The target is a SnoaL-like domain-containing protein from Bacteroidota.

Target sequence: MKLPENIAGLIKAQNDSDSTAFANYFTAHATVSDEGSSYSGRDQIKEWIQAAAKKYTMQVTPIDFNQNGSKAKLTVEVSGSFPGSPAVMAYHLELDGNAISGLQITG

Starting minibinder: SEEERLEREMYRLAEELDRYRKAGRPPPRELVEAFRRVVDEYRRAGFNLAAQGPPMRIMLRRYLPDQ

All structures and outcomes here are computed rather than measured, with binding predicted from a model's assessment of the interface.

## Step 1

E15L/I58V/R62K weakens predicted binding, so the starting design stays. In that design, binder Ile58 lies against target Val78, Phe82, Gly84, Ala87 and Met89. Binder Glu15 hydrogen-bonds to target Tyr56, and binder Arg62 to the target backbone at Gly84 and Pro86. The variant cannot be placed reliably, so lost hydrogen bonds and looser packing are only possible explanations.

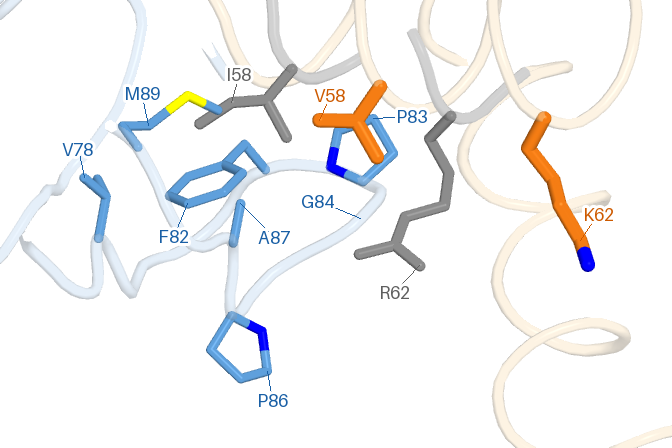
I58V and R62K near target Val78, Phe82, Gly84, Pro86 and Met89, with old side chains gray, new ones orange and target residues blue. Only one of the repeated predictions is pictured each time, with dashes for its possible hydrogen bonds; the description keeps to bonds found in a majority of the models.

## Step 2

With Y11I/M59F/R62T, predicted binding is about the same, and the substitutions are not kept. Binder Ile11 rests on target Lys55 and Tyr56 as the tyrosine did, while binder Phe59 reaches target Phe82 as well as Pro83. Binder Thr62 gives up the arginine's hydrogen bonds and touches target Pro83.

The binder shifts, gaining a salt bridge from its Glu7 to target Lys55 and losing the contacts of its Ala14 and Glu15. Gains and losses may cancel.

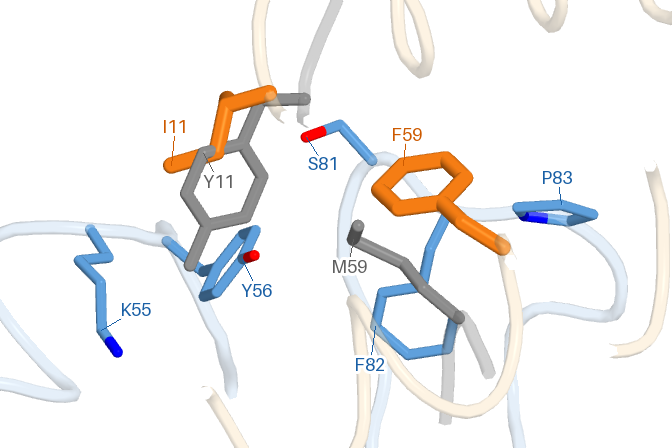
M59F and Y11I with target Lys55, Tyr56, Phe82 and Pro83.

## Step 3

Y11N/R21F leaves the design about as likely to bind, by the model, and is set aside. Binder Asn11 only grazes target Lys55 and Tyr56. Binder Phe21 finds no lasting partner, whereas the arginine lay against target Gly84 and hydrogen-bonded to the backbone of Ser85. As the pose moves, binder Lys22 bonds to the backbone of target Phe82, which may partly compensate.

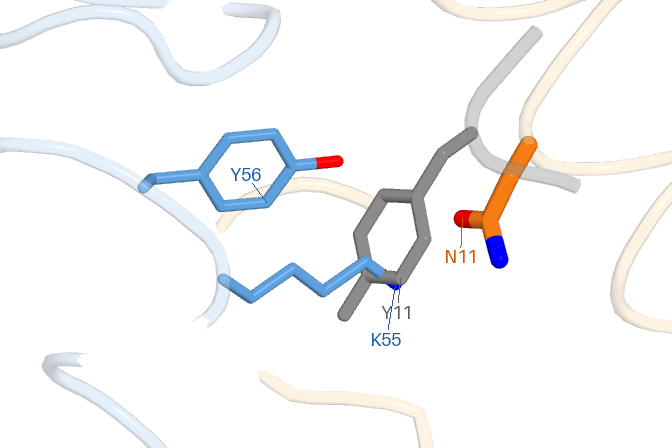
Y11N beside target Lys55 and Tyr56.

## Step 4

Predicted binding is weaker for D18E/A50P/P55F, which is dropped. In the starting design, binder Asp18 hydrogen-bonds to the backbone of target Gly84, the backbone of binder Ala50 bonds to target Tyr39, and binder Pro55 nestles against target Ala52, Met58 and Phe82.

The variant has no trustworthy pose. Glutamate lengthens the side chain, proline removes a backbone NH and phenylalanine adds bulk, so any of the three could disturb the fit.

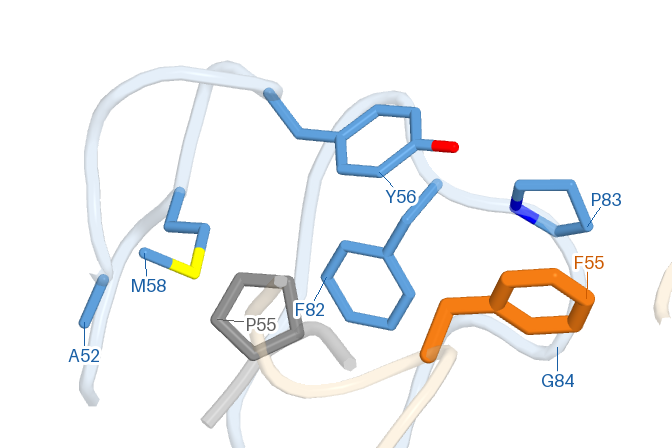
P55F among target Ala52, Tyr56, Met58 and Phe82.

## Step 5

P55L/M59L is far less likely to bind, by the model, and is discarded. Both positions lie in the binder's third helix, where Pro55 meets the patch around target Phe82 and Met59 covers target Pro83. The leucines' contacts cannot be read with confidence. Together with step 4, this suggests that position 55 suits a compact ring, though neither step isolates it.

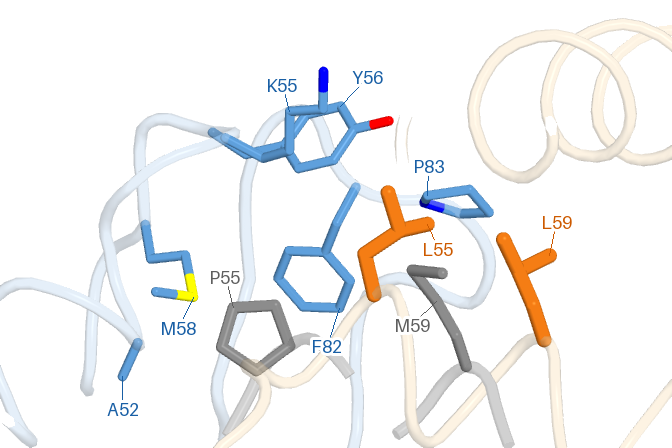
P55L and M59L with target Ala52, Met58, Phe82 and Pro83.

## Step 6

G53M alone gives weaker predicted binding and is not carried forward. Binder Gly53 sits in the loop just before the third helix, only brushing target Trp48 and Ala52, and with methionine there the model settles on no convincing pose. There may be no room for a long side chain, or the loop may need backbone angles that glycine adopts most easily.

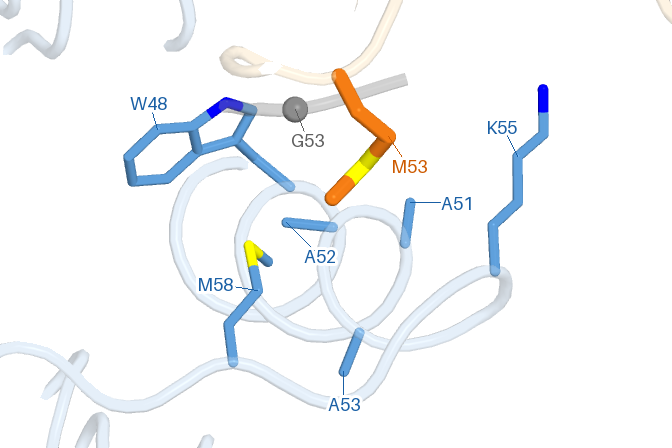
G53M near target Trp48, Ala51, Ala52 and Lys55.

## Step 7

For P54A/I58N, predicted binding is much weaker, and the starting design stands. Binder Pro54 originally touches target Met89, beside the largely nonpolar surface covered by binder Ile58. The variant's placement is uncertain, but burying a polar amide among valine, phenylalanine and methionine is probably costly. The smaller alanine may add to the loss.

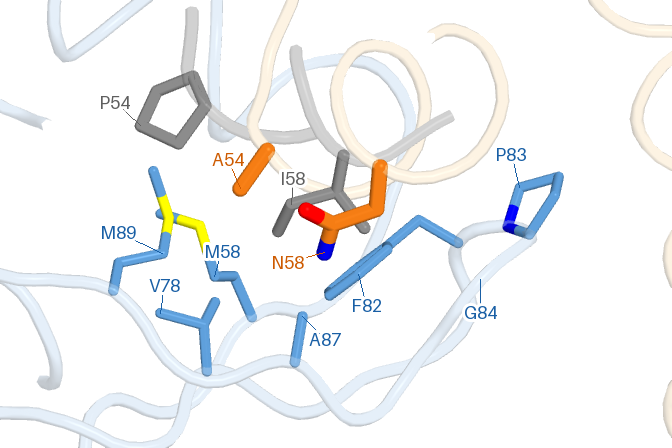
I58N and P54A, laid onto the earlier design's pose, with target Val78, Phe82, Ala87 and Met89.

## Step 8

The model rates E15M/D18N/Y63R less likely to bind, so it is left behind. Binder Glu15, Asp18 and Tyr63 all gather around target Pro83, and the acids also hydrogen-bond to target Tyr56 and Gly84. Removing negative charges while adding a positive one may unsettle this cluster, but without a dependable pose the cause stays open.

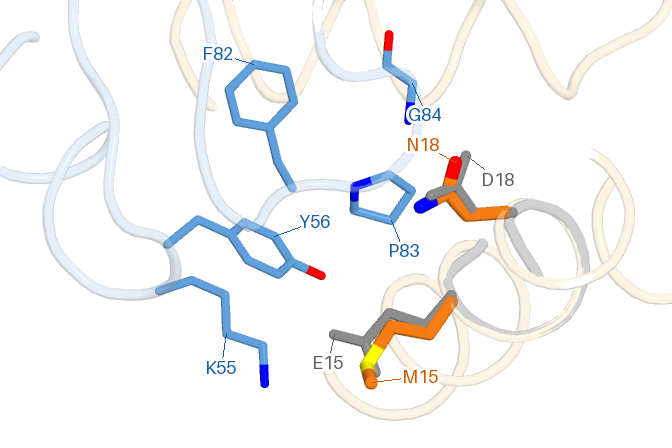
E15M and D18N, overlaid on the earlier design's pose, near target Tyr56, Pro83 and Gly84.

## Step 9

E15A/D18L/R21H lowers predicted binding and is not retained. These positions run along the binder's first helix, facing target Tyr56 and the target loop from Pro83 to Ser85. Alanine and leucine cannot make the acids' side-chain hydrogen bonds, which might matter, although no reliable complex emerges to show it.

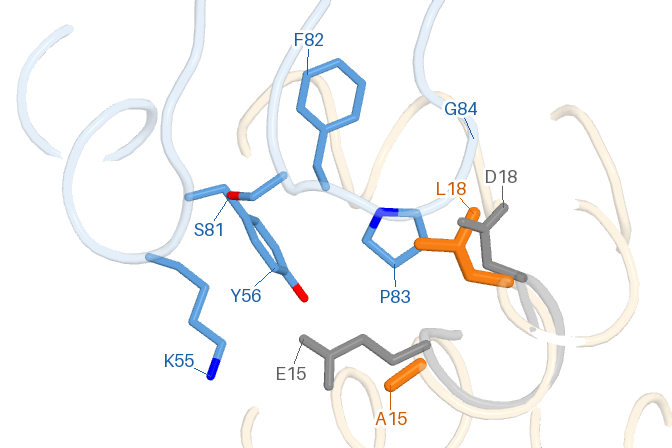
E15A and D18L, placed on the earlier design's pose, with target Tyr56, Phe82, Pro83 and Gly84.

## Step 10

On its own, E15L makes predicted binding weaker, and the start remains the best design so far. Binder Glu15 bonds to target Tyr56 and leans on target Pro83, while the leucine variant has no well-defined pose. Perhaps branched leucine gives up the hydrogen bond without fitting well enough to repay it. This substitution could therefore account for the result of step 1.

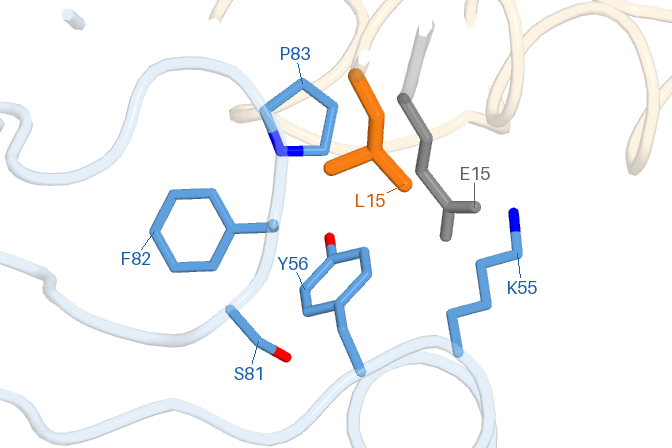
E15L beside target Lys55, Tyr56, Phe82 and Pro83.

## Step 11

Y11H/R21H strengthens predicted binding and becomes the best design so far. Binder His11 still lies against target Lys55 and now hydrogen-bonds to target Tyr56. Binder His21 loses the arginine's hold on the target loop, but binder Lys22 takes over the bond to the backbone of target Ser85.

In the shifted pose, binder Pro55 gains target Tyr56, while binder Arg57 and Ile58 lose some contacts. Histidine's combination of a flat ring and polar nitrogens plausibly suits position 11, though the pair is not separated.

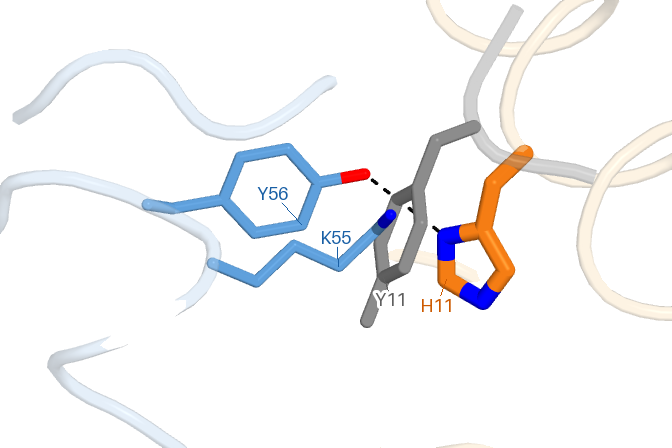
Y11H with target Lys55 and Tyr56.

## Step 12

Adding E15M makes the design more likely to bind, by the model, and it is carried forward. Binder Met15 stays against target Pro83 but has no hydrogen bond to target Tyr56. Elsewhere, binder Asn48 gains a bond to the backbone of target Gly36.

Flexible methionine may fit against the proline ring better than leucine, or binder His11 may now satisfy target Tyr56 and make the glutamate dispensable. The earlier substitutions at position 15, including the same methionine in step 8, all came without that histidine.

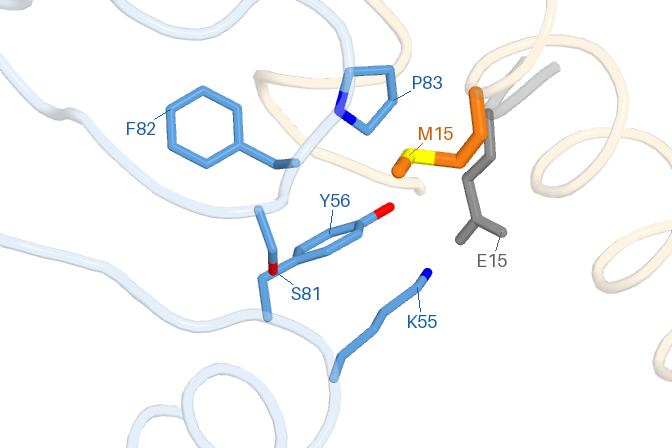
E15M near target Tyr56, Ser81, Phe82 and Pro83.

## Step 13

Predicted binding is stronger with H21R/P54I/Y63F, now the best design so far. The restored binder Arg21 again meets target Gly84 and the backbone of Ser85. Binder Ile54 reaches target Trp48, Met89 and Ile105, where proline touched Asp34 and Met89. Binder Phe63 sits on target Pro83, with which the tyrosine had lost steady contact.

The pose adjusts, and the backbones of binder Ala50 and Ala51 regain their bonds to target Tyr39. Fuller hydrophobic packing at position 54 is an appealing explanation, but the credit belongs to the set.

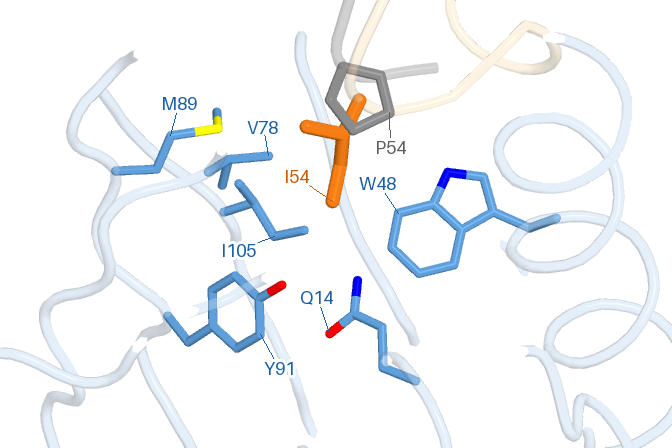
P54I, with the old binder laid onto the new pose, among target Trp48, Met89, Tyr91 and Ile105.

## Step 14

E7F makes no appreciable difference to predicted binding, so the glutamate stays. In the first helix, binder Phe7 trades a salt bridge with target Lys55 for packing across Lys55 and Tyr56. Binder Glu3 picks up the salt bridge, which may explain the tolerance.

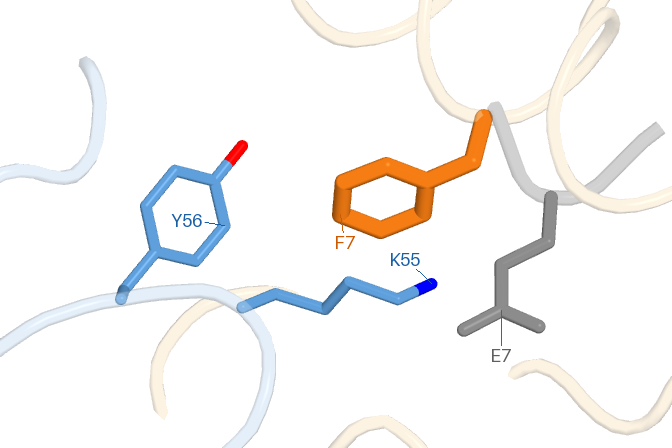
E7F beside target Lys55 and Tyr56.

## Step 15

By the model, E7I/Q52L/R57N is less likely to bind, and it is passed over. Binder Arg57 forms salt bridges with target Asp34 and Glu35, lies along target Met89 and bonds to the backbone of target Ile105. The short, neutral asparagine manages only a hydrogen bond to Asp34 and contact with Glu35.

Binder Ile7 loses the salt bridge to target Lys55, and binder position 52 stays at the fringe. Lost charge pairing is the likeliest cause, though no substitution is isolated.

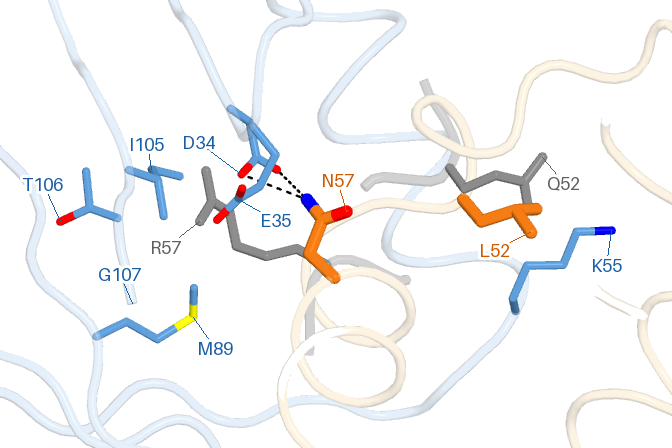
R57N and Q52L with target Asp34, Glu35, Lys55, Met89 and Ile105.

## Step 16

A50S/R61Y reduces predicted binding and is not adopted. Binder Ser50 hydrogen-bonds to target Ser37 and Tyr39, where alanine offered only its backbone to Tyr39. Binder Tyr61 still touches target Gly107 but lacks the arginine's bond to its backbone, and binder Arg57 loses its bond to target Ile105. These losses may outweigh the gains, but the contacts alone do not settle it.

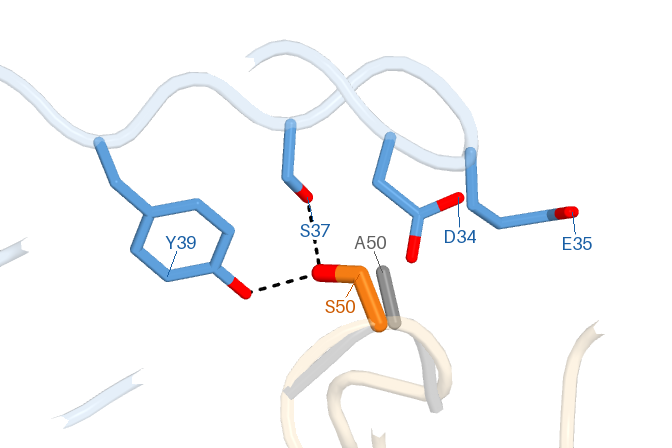
A50S near target Asp34, Glu35, Ser37 and Tyr39.

## Step 17

With A51F/I58P, predicted binding is weaker, and the best design so far is unchanged. Binder Phe51 exchanges a backbone bond to target Tyr39 for packing against the target's Tyr39, Trp48 and Ala51, and binder Ala50 loses its backbone bond too. Binder Pro58 keeps most of the isoleucine's neighbours but falls short of target Val78. Proline may also strain the helix, so either substitution could be responsible.

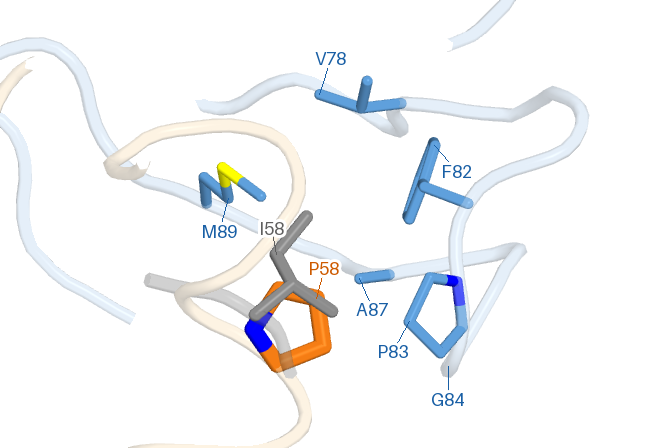
I58P among target Val78, Phe82, Gly84, Ala87 and Met89.

## The final design

The top-ranked variant comes from step 13 and carries Y11H/E15M/P54I/Y63F relative to the start. Its predicted binding is far stronger than the starting design's, and its interface is modelled with confidence.

Final sequence: SEEERLEREMHRLAMELDRYRKAGRPPPRELVEAFRRVVDEYRRAGFNLAAQGIPMRIMLRRFLPDQ

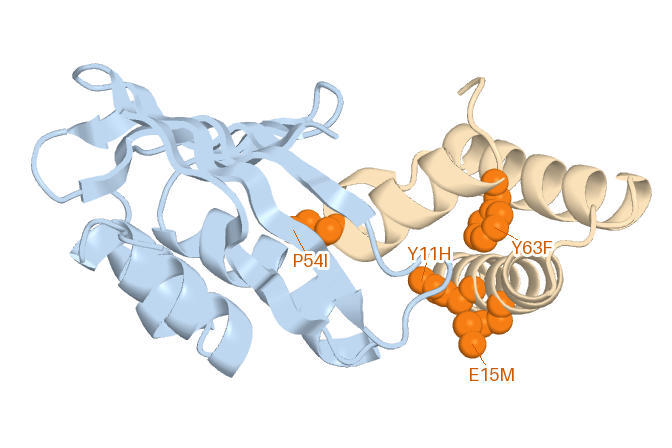
The whole final complex, with the target pale blue, the binder pale orange and side chains that differ from the start as orange spheres.

## What the target wants

The predictions favor a nonpolar centre on the binder's third helix. Binder Ile54 faces target Trp48, Met89 and Ile105, compact binder Pro55 meets target Ala52, Met58 and Phe82, and binder Ile58 reaches target Val78. Around target Pro83 they favor a hydrophobic collar of binder Ala14, Met15, Met59 and Phe63.

At the rim, the favored residues are polar. Binder Arg57 pairs with target Asp34 and Glu35, and binder His11 bonds to target Tyr56. Binder Asp18, Arg21, Arg61 and Arg62 hydrogen-bond to the target's backbone, while the binder's Ala50 and Ala51 offer their own backbone to target Tyr39. Binder positions 7 and 21 appear comparatively tolerant.

The predictions argue directly against methionine at binder position 53 and, in the starting background, leucine at 15. From combined substitutions, and so less certainly, they also disfavor bulky residues at 55, asparagine or proline at 58, replacing the loop alanines, and giving up the arginines at 57 and 61.